Interviewer: The target is the large ribosomal subunit protein bL17m from Chaetothyriales, and the binder is a nanobody.
Target sequence: MSTLKYRHLGRDSAHRRALLRNLVTSLIANESISTTWPKAKEAQRLAEKLITLGKKNTGAARERAKTIFFEPEREGHMDKLFGELRERYADRPGGYTRVLRQEAIRDDAGPSAILSLVDGPRDMRFSMTAKAIVRQRKENLDLNEMMLANMRKVTRFRINGEQALDEEVQRLERDLKEREEKEMIDFEEDGTMYEWARGEKSRPSGIKSKEKKGPGRLRRQRVGEDKEVPS
Starting nanobody, numbered sequentially along the chain: QVQLVESGGGLVQPGGSLRLSCVDSRSISFYLYMNWYRQAPGKERELVAALSLLGRTNYADSVKGRFTISRDNAKNTVYLQMRDLKPEDTAVYYCNLEEIGYPEYTPWGQGTQVTVSS

The two are predicted to dock like this:
């Protein structure tokens, strides 16, 4: 690392390197970490270089990557870097991480940031995009051009990106439905708890036939892959 | 509930062109896939063309290069432009839309008959 722009974390060079190695190791392991903005930006630079080494997948690249991870878990992180992450980013030319500013936690004097791996299970932008779709539908609003642009960004390089976004929206819609059903049950709790406990109907109603499949399910040669979605 | 109306079919000579339309009373902004299927007599319904919300297209091999799927959000309409029609393209054509986040299809409409006589 030759840049002095992120020059001071308030520590000497050896402590700074150990800090960055810990942050990057945690990022690789957990897909997302929360830290201060300066630390997130420094860790981002190292993480981007590390992922580039994973994509090269040469003996020299592996030896350099080993210097980042710590025993005893080094081999697990190496396996992820050169396996799953290498495949994830094979077609992406760069930008494997994203830093998002997080509003400061109460009484936190420093700004907070989330550093995450792009196109992963903890990709914050992907999650926020899916949530925005659900919110717009719930409020009977259309998707605007900005939302469509975000959808393109979060799916462009993700493996099966459109299907992945669809599956995330399905998950969020299920969670919303379950929460609303719980709130309906809680609202009817007065008196009905005893009846419910004695084995009568548990659901007030409404969403029993979430699936009214039209005749189009006869063969289901739908674009993409299978159409046998669980619901 | 969504109601889809297909139109634009008809009788055409081989080599001719038709443009099918599929109109939805609601905005099409949430449909992940907008599909055209066809069903020839005695055969199962088959996918002909698909357009994703994000602009990806997919075509059956038998129509690739001859058919083009598109949409007009302002009119809530999905089109299938068919060129260089052949007798084997004779079928009832159906549109079907798949909402993002919901695994259900919309109900099938009546379809629109395309007949290529030679």
């Amino acid at each position: 690392m030759s840049t002095l722009k992120y020059r001071h974390l308030g520590r000497d060079s050896a402590h700074r390197r150990a800090l960055l190695r810990n942050l990057v190791t945690s990022l690789i392991a957990n897909e997302s970490i929360s830290t201060t903005w300066p630390k997130a930006k420094e860790a981002q630079r190292l993480a981007e270089k590390l992922i580039t080494l994973g994509k090269k997948n040469t003996g020299a690249a592996r030896e350099r990557a080993k210097t980042i991870f710590f025993e005893p878990e080094r081999e697990g992180h190496m396996d992820k870097l050169f396996g799953e992450l290498r495949e994830r980013y094979a077609d992406r030319p760069g930008g494997y991480t994203r830093v998002l500013r997080q509003e400061a936690i109460r009484d936190d004097a420093g700004p907070s940031a989330i550093l995450s791996l792009v196109d992963g299970p903890r990709d914050m932008r992907f999650s926020m995009t899916a949530k925005a779709i659900v919110r717009q539908r719930k409020e009977n609003l259309d998707l605007n051009e900005m939302m469509l642009a975000n959808m393109r960004k979060v799916t462009r390089f993700r493996i099966n990106g459109e299907q992945a976004l669809d599956e995330e929206v399905q998950r969020l819609e299920r969670d919303l439905k379950e929460r609303e059903e719980k709130e309906m049950i809680d609202f009817e709790e007065d008196g009905t708890m005893y009846e419910w406990a004695r084995g009568e109907k548990s659901r007030p109603s409404g969403i029993k036939s979430k699936e009214k499949k039209g005749p189009g399910r006869l063969r289901r040669q739908r674009v993409g892959e299978d159409k046998e979605v669980p619901s | 509930q969504v109601q889809l109306v297909e139109s634009g079919g008809g009788l055409v000579q081989p080599g001719g062109s038709l443009r099918l339309s599929c109109v939805d009373s609601r905005s099409i902004s949430f449909y992940l896939y907008m599909n055209w299927y066809r069903q020839a007599p005695g055969k199962e319904r088959e996918l002909v063309a698909a357009l994703s919300l994000l602009g990806r297209t997919n075509y059956a091999d038998s129509v690739k290069g001859r058919f083009t799927i598109s949409r007009d959000n302002a009119k809530n309409t999905v089109y299938l432009q068919m060129r260089d029609l052949k007798p084997e393209d004779t079928a009832v054509y159906y549109c079907n839309l798949e909402e993002i986040g919901y695994p259900e299809y919309t109900p099938w409409g009546q379809g629109t008959q395309v007949t290529v006589s030679s």
All structures here are computed, and each effect comes from comparing the interface scores a prediction model gives, not from a measurement. The first variant carries two swaps, Leu32His in CDR1 and Ala50Trp in CDR2. What do the old residues touch, and what happens?

Designer: In the parent, the binder's Leu32 packs against the target's Asp166, and its Ala50 rests on the target's Val223. The variant scores far below the parent, which stays as it is. The model settles on no reliable placement for His32 or Trp50, so the contacts can't explain the drop. A bulky tryptophan replacing a tiny alanine may simply be hard to fit.

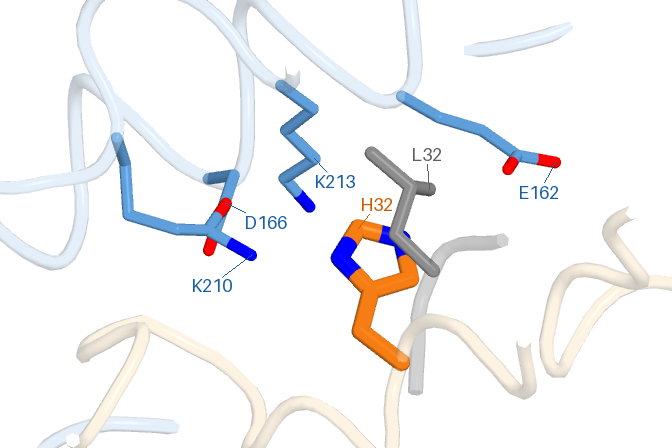
Close-up of Leu32His, with the old side chain in gray, the new one in orange and target residues Glu162, Asp166, Lys210 and Lys213 in blue. Only one of the repeated predictions is pictured each time, with dashes for its possible hydrogen bonds; the text counts only contacts that most of the models share.

Interviewer: Next come two CDR3 swaps on that same parent, Glu98Tyr and Glu104Arg. What are the glutamates doing?

Designer: Glu98 forms a salt bridge with the target's Arg222, and the side chain of Glu104 hydrogen-bonds to the backbone of the target's Lys212. With both replaced, the variant scores above the parent, so Tyr98 and Arg104 are carried forward. Tyr98 now hydrogen-bonds to the target's Asp166 and Gln170 and packs on Asp166, while Arg104 finds no steady partner. The whole pose shifts: Leu32 and Leu54 gain contacts with Glu162, and Ser29 loses Asp142. Tyrosine probably suits a site beside Asp166 because it offers a ring and a polar group without a negative charge, though the two swaps aren't separated.

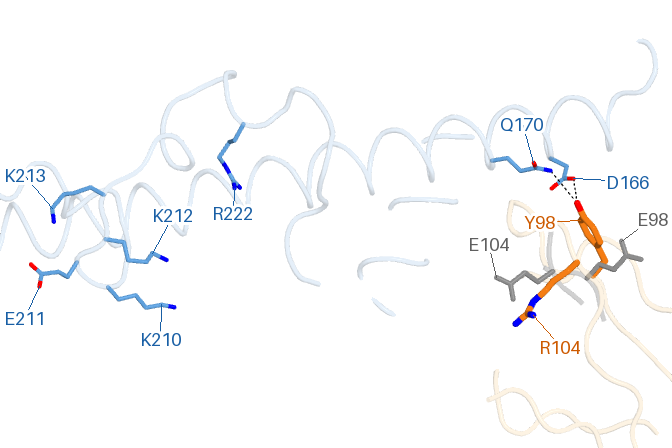
Close-up of Glu98Tyr and Glu104Arg, with target residues Asp166, Gln170, Lys210, Glu211, Lys212, Lys213 and Arg222.

Interviewer: Now CDR1, with Phe30Leu and Tyr33Trp together. What is at stake there?

Designer: Phe30 is the busier residue, packing on the target's Ile133, Gln136, Arg137, Leu141 and Leu143. Tyr33 only grazes Glu162 and Gln163. The predicted effect is negative, and the parent is kept. Leu30 holds on to Leu143 alone, while Trp33 grazes the same two residues as before. Elsewhere, Ser29 loses its hydrogen bond to the backbone of Leu143, and Arg56 loses its salt bridge with Glu162. The likely reason is that leucine is too small to cover what the phenylalanine ring covers.

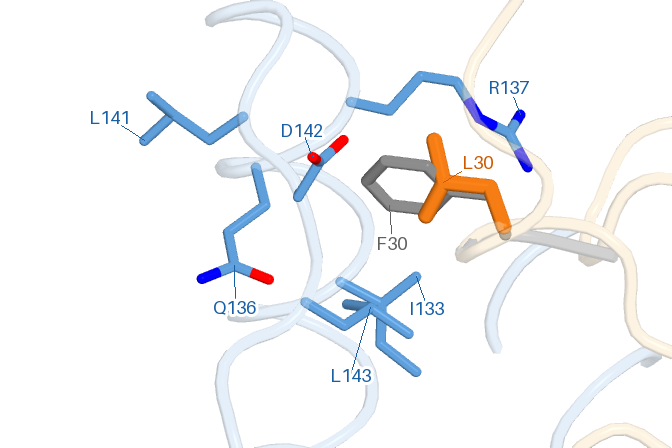
Close-up of Phe30Leu, with target residues Ile133, Gln136, Arg137, Leu141, Asp142 and Leu143.

Interviewer: Back in CDR3, the swaps are Tyr102Leu and Pro103Thr. Do the old residues matter much?

Designer: Tyr102 makes only slight contact with the target's Asp166 and Gln170, and Pro103 packs on Gln170. Predicted affinity rises with the pair in place, so Leu102 and Thr103 join the parent. Leu102 now packs on the target's Arg137, and Thr103 keeps the packing on Gln170. There are small costs: Ser27 trades its hydrogen bond to Asp142 for packing, and Phe30 lets go of Leu141. Leucine may do well here by resting on the carbon-rich part of the arginine side chain, but the credit can't be divided between the swaps.

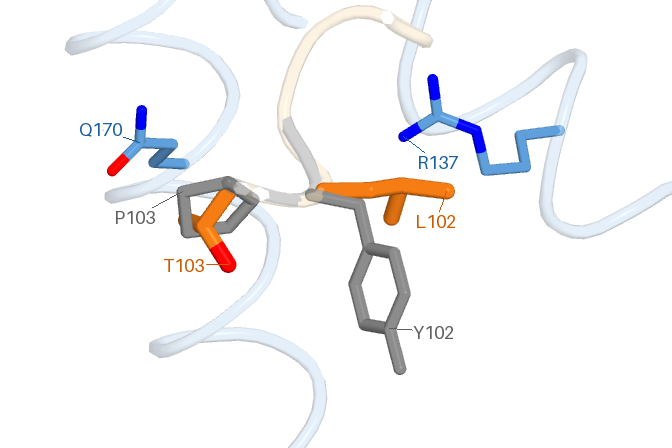
Close-up of Tyr102Leu and Pro103Thr, with target residues Arg137 and Gln170.

Interviewer: The next variant pairs Leu54Ser in CDR2 with Gly101Lys in CDR3. What does each position contribute beforehand?

Designer: Leu54 packs on the target's Arg152, Thr155, Arg156 and Glu162, and its backbone hydrogen-bonds to Glu162. Gly101 uses its backbone to hydrogen-bond to Asp166. This variant is far inferior by the score, and the parent stands. Ser54 keeps the backbone bond and adds a side-chain one to Glu162, but the packing is gone. Lys101 gains a salt bridge with Asp142 and bonds to Arg137 and Leu141, yet the pose moves and Ser29 loses Leu143. New polar contacts apparently don't repay the lost greasy surface and the displaced loop.

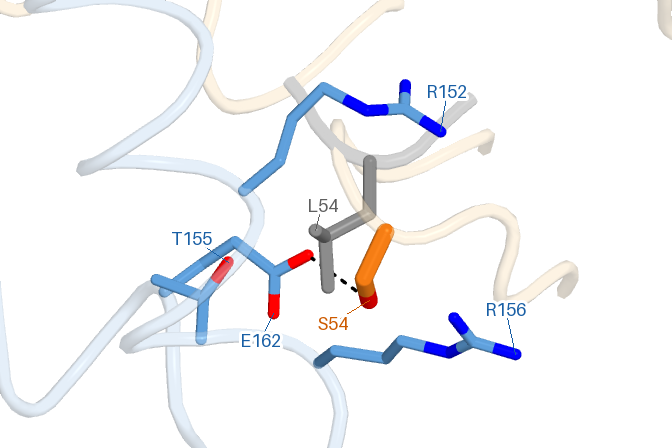
Close-up of Leu54Ser, with target residues Arg152, Thr155, Arg156 and Glu162.

Interviewer: What about Leu32Met with Leu102Asn?

Designer: Leu32 packs on the target's Glu162 and Asp166, and Leu102 on Arg137. The variant scores below the parent, so neither swap is kept. Met32 stays on Glu162 but leaves Asp166. Asn102 gives up Arg137, and its backbone hydrogen-bonds to Gln170 instead. Phe30 and Leu53 each pick up a leucine contact, while Ser29 loses its packing on Leu143 and Leu148. A short polar asparagine is probably a poor stand-in for leucine's hydrophobic cover.

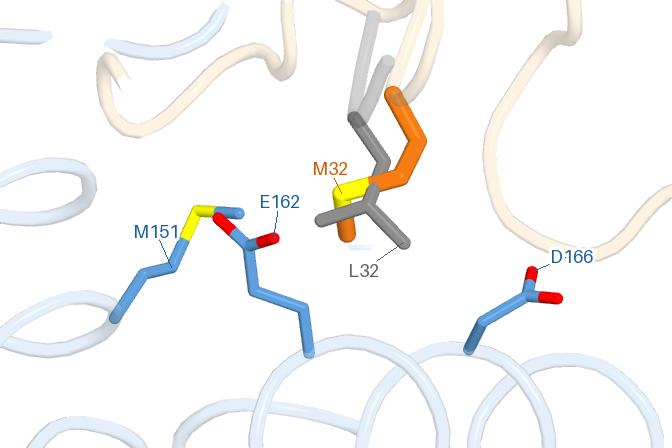
Close-up of Leu32Met, with target residues Met151, Glu162 and Asp166.

Interviewer: Phe30 comes up again, as Phe30Pro, alongside Ser52Arg in CDR2. Where do those two stand?

Designer: In the current parent, Phe30 packs on Ile133, Gln136, Arg137, Asp142 and Leu143, and the side chain of Ser52 hydrogen-bonds to Glu162. Predicted affinity falls, and the parent is unchanged. Pro30 reaches Ile133, Leu143 and Met151 but not Gln136 or Arg137. Arg52 does form a salt bridge with Glu162, yet the pose shifts and Ser29 loses its contacts with Leu143 and Leu148. The missing aromatic ring is a plausible cause, since the added charge pairing doesn't rescue the score.

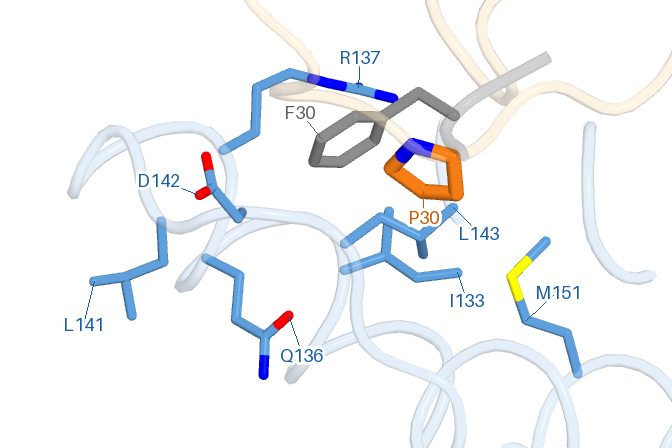
Close-up of Phe30Pro, with target residues Ile133, Gln136, Arg137, Leu141, Asp142, Leu143 and Met151.

Interviewer: Then Ser29Pro with Tyr98Arg. An arginine facing Asp166 sounds reasonable, doesn't it?

Designer: On charge alone, yes. In the parent, Tyr98 hydrogen-bonds to Asp166 and Gln170 and packs on Asp166, while Ser29 hydrogen-bonds to the backbone of Leu143 and packs on Leu143 and Leu148. The variant nevertheless lands far below the parent, which remains. Arg98 makes the expected salt bridge with Asp166 but loses Gln170, and Pro29 just brushes Leu143. Proline's side chain can't form a hydrogen bond, which probably accounts for part of the loss.

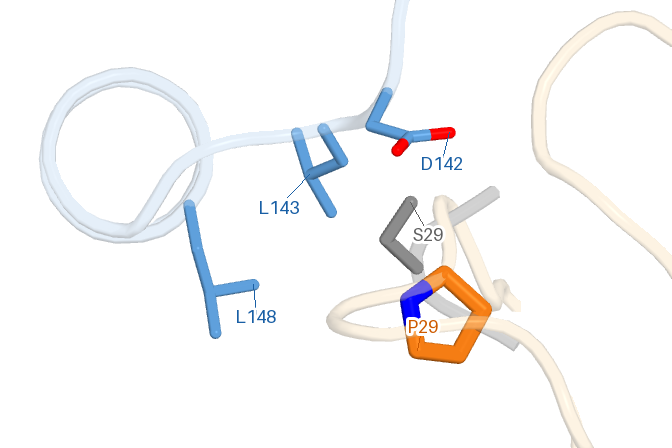
Close-up of Ser29Pro, with target residues Asp142, Leu143 and Leu148.

Interviewer: Consider Tyr33Ile plus Leu102Tyr, which puts the starting tyrosine back at position 102.

Designer: Tyr33 makes slight contact with Glu162 and Gln163, and Leu102 packs on Arg137. By the score, the variant is inferior, and Leu102 stays in the parent. Tyr102 also packs on Arg137, so that contact doesn't explain the result. Ile33 touches nothing steadily, Leu32 loses Glu162, and Arg56 loses its salt bridge with the same glutamate. The weakened hold on Glu162 may be what counts.

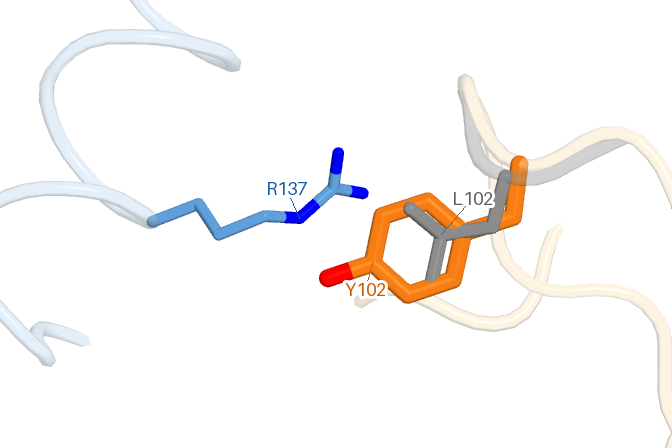
Close-up of Leu102Tyr, with the old binder laid onto the new pose and target residue Arg137 drawn.

Interviewer: Next is a gentler-looking pair in CDR1, Ser29Ala and Leu32Phe.

Designer: Ser29 bonds to the backbone of Leu143 and packs on Leu143 and Leu148; Leu32 packs on Glu162 and Asp166. The predicted effect is negative, so both swaps are dropped. Phe32 keeps both of leucine's contacts, and Phe30 even regains Leu141, but Ala29 has no steady contact left. Alanine lacks the hydroxyl that serine uses for its hydrogen bond, which is the likeliest reason.

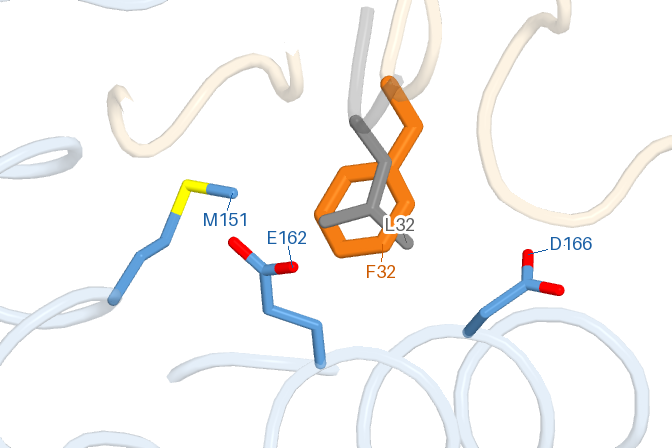
Close-up of Leu32Phe, with target residues Met151, Glu162 and Asp166.

Interviewer: And if position 29 gets bigger instead, with Ser29Tyr and Tyr33Pro?

Designer: The parent has the same Ser29 contacts with Leu143 and Leu148, and the same light touch from Tyr33 on Glu162 and Gln163. This variant scores far lower, and the parent holds. The model gives no dependable position for either new residue, so the contacts offer no explanation. Tyrosine's bulk in serine's place is one possible problem.

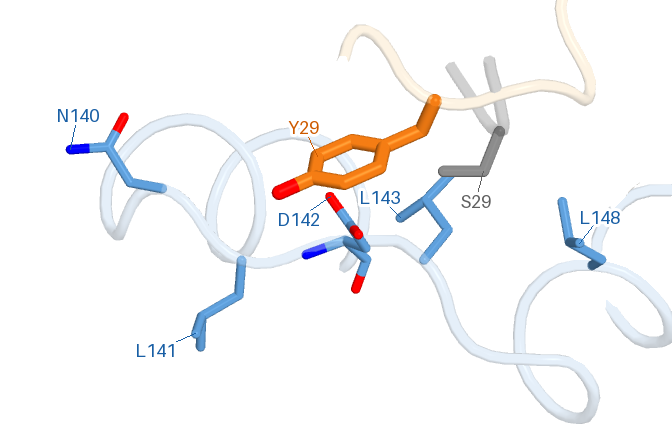
Close-up of Ser29Tyr, with the variant laid onto the earlier design's pose and target residues Asn140, Leu141, Asp142, Leu143 and Leu148.

Interviewer: In CDR3, Glu99Leu goes in with Gly101Trp. What do they replace?

Designer: Glu99 forms a salt bridge with the target's Arg137 and packs on it, and Gly101 supplies its backbone hydrogen bond to Asp166. Predicted affinity drops a long way, and the parent is retained. Neither Leu99 nor Trp101 has a placement to trust. What can be said is that leucine has no charge with which to pair Arg137, and tryptophan is vastly larger than glycine.

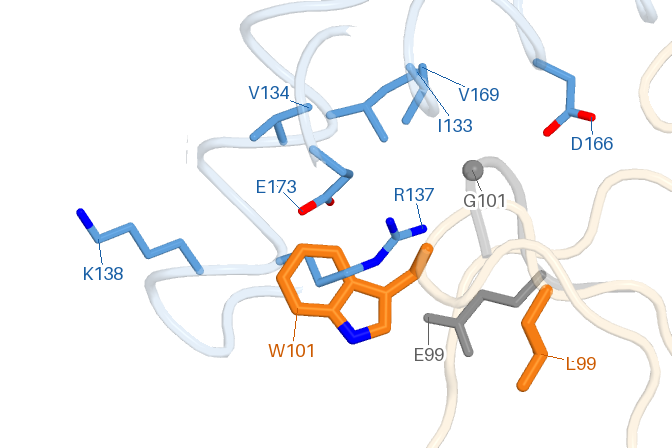
Close-up of Glu99Leu and Gly101Trp, with the variant laid onto the earlier design's pose and target residues Ile133, Val134, Arg137, Lys138, Asp166, Val169 and Glu173.

Interviewer: Now CDR2 takes two basic residues, Leu54Arg and Arg56Lys.

Designer: Leu54 packs on Arg152, Thr155, Arg156 and Glu162, with its backbone bonded to Glu162, and Arg56 forms a salt bridge with Glu162. The variant sits below the parent, which carries on unchanged. Arg54 takes over a salt bridge with Glu162 and bonds to the backbone of Thr155 and Arg156, but no longer packs on Arg152 or Arg156. Lys56 finds no steady partner. Placing another positive charge near two target arginines is a likely drawback.

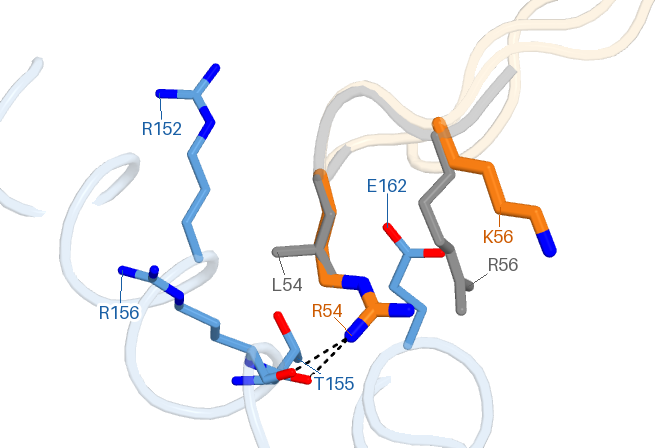
Close-up of Leu54Arg and Arg56Lys, with target residues Arg152, Thr155, Arg156 and Glu162.

Interviewer: Tyr98Ser and Leu102Thr shrink two CDR3 side chains at once. What follows?

Designer: Tyr98 holds Asp166 and Gln170, and Leu102 packs on Arg137. The score falls far below the parent's, so both larger residues stay. Ser98 makes no steady contact, and Thr102 merely skims Asp166 and Gln170. Phe30, Leu53 and Leu54 each gain a hydrophobic neighbor, but Ser29 loses Leu143. Both new side chains are probably too small to replace the lost contacts.

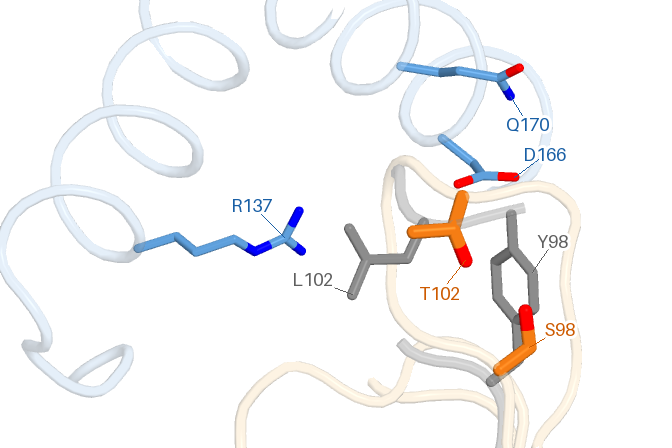
Close-up of Tyr98Ser and Leu102Thr, with target residues Arg137, Asp166 and Gln170.

Interviewer: How about polar replacements in CDR1 and CDR2, Phe30Gln with Leu53Glu?

Designer: Phe30 has its broad packing from Ile133 to Leu143, and Leu53 packs on Met151 while its backbone hydrogen-bonds to Glu162. The variant is far inferior by the score, and the parent is kept. Neither new residue is placed reliably. A negative glutamate close to the target's Glu162 would be expected to meet repulsion, though no modelled contact confirms it.

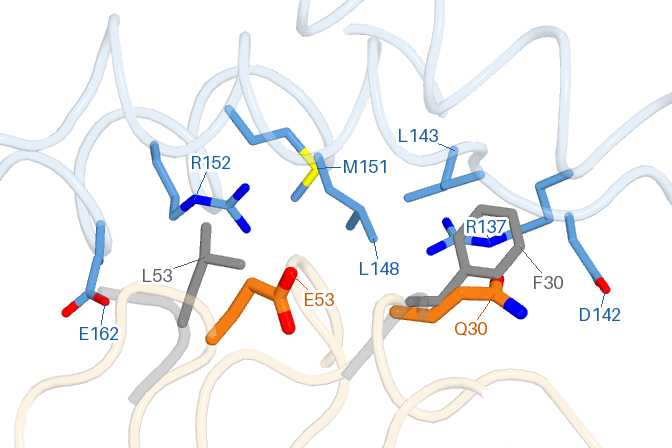
Close-up of Phe30Gln and Leu53Glu, with the variant laid onto the earlier design's pose and target residues Arg137, Asp142, Leu143, Leu148, Met151, Arg152 and Glu162.

Interviewer: Tyr98Arg returns, this time with Ile100Phe. What is Ile100 doing?

Designer: It packs on the target's Ile133, Leu165, Asp166 and Val169, and its backbone hydrogen-bonds to Arg137. Tyr98 has its usual hold on Asp166 and Gln170. Again the variant scores far below the parent, which doesn't change. Phe100 keeps every one of isoleucine's contacts and adds Met151, while Arg98 again has only its salt bridge with Asp166. Ser29 loses its packing on Leu143 and Leu148. Losing tyrosine's mixed contacts is a likely factor, but the larger Phe100 may contribute too.

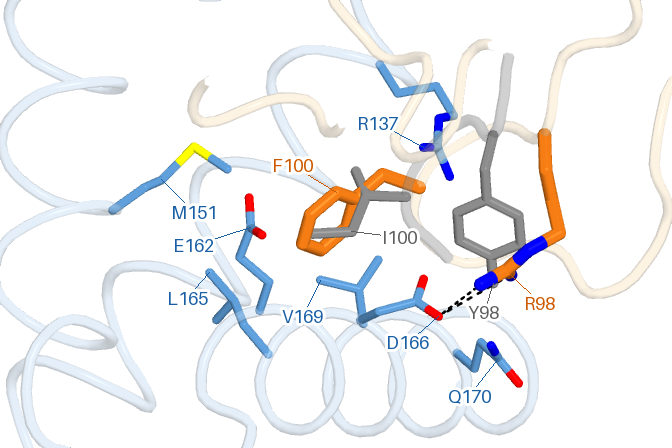
Close-up of Tyr98Arg and Ile100Phe, with target residues Arg137, Met151, Glu162, Leu165, Asp166, Val169 and Gln170.

Interviewer: And two tryptophans, Phe30Trp and Glu99Trp?

Designer: Phe30 packs on Ile133, Gln136, Arg137, Asp142 and Leu143, and Glu99 both packs on Arg137 and pairs with its charge. The variant scores below the parent, so neither tryptophan is adopted. Trp30 keeps all the old contacts, adds Met147 and hydrogen-bonds to the backbone of Leu141. Trp99 still packs on Arg137 but has no charge to offer it, and that lost salt bridge is the plainest candidate for the fall.

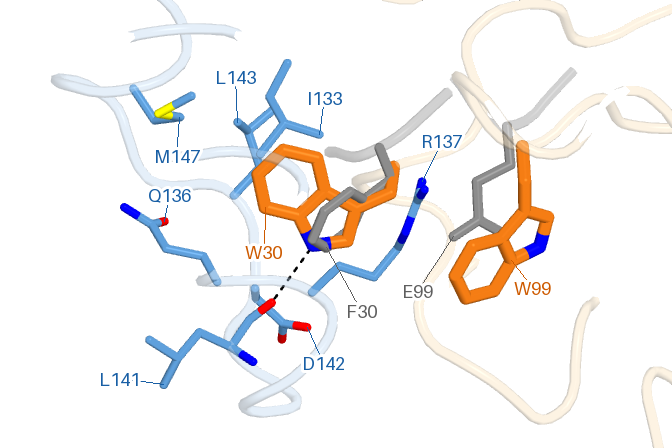
Close-up of Phe30Trp and Glu99Trp, with target residues Ile133, Gln136, Arg137, Leu141, Asp142, Leu143 and Met147.

Interviewer: So which design comes out on top overall?

Designer: The parent with Glu98Tyr, Glu104Arg, Tyr102Leu and Pro103Thr. It scores far above the starting design, and the model is moderately confident in its interface.
Best design: QVQLVESGGGLVQPGGSLRLSCVDSRSISFYLYMNWYRQAPGKERELVAALSLLGRTNYADSVKGRFTISRDNAKNTVYLQMRDLKPEDTAVYYCNLYEIGLTRYTPWGQGTQVTVSS

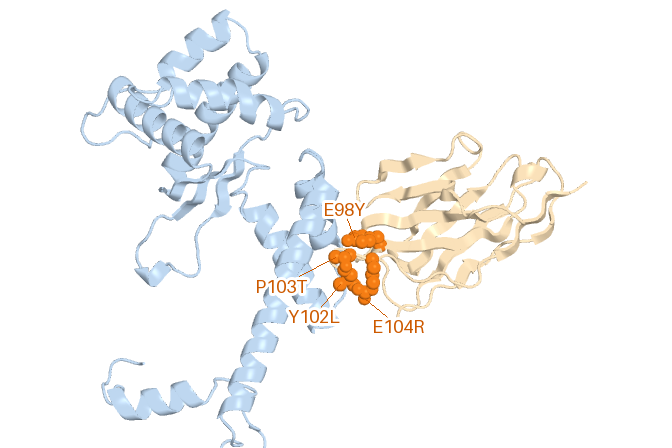
The whole final complex, with the target in pale blue, the binder in pale orange and the side chains that differ from the start as orange spheres.

Interviewer: What does this target want from a binder?

Designer: Every variant carries two swaps, so each lesson is a leaning of the predictions, not a proven rule. At position 30 they favor phenylalanine, which covers Ile133, Arg137 and Leu143; leucine, proline, glutamine and tryptophan all come in lower. Position 29 favors a small side chain that can hydrogen-bond to the Leu143 backbone, as serine does. Leucine fares best at 32 and at 54, where it packs beside Glu162.

In CDR3, position 98 favors tyrosine, which reaches both Asp166 and Gln170; arginine, in two variants, and serine score far lower. Position 99 seems to want a negative charge for Arg137, position 100 a hydrophobic residue such as isoleucine, and position 101 glycine. Leucine is preferred at 102, over tyrosine, asparagine and threonine. Arg56 is worth keeping for its salt bridge with Glu162.

Interviewer: And what should a designer avoid?

Designer: The predictions speak against trading hydrophobic cover for polar or charged groups at 30, 54 and 102, and against bulk at 29 and 101. They also warn against counting contacts one by one: several variants gain a salt bridge or extra packing and still score lower.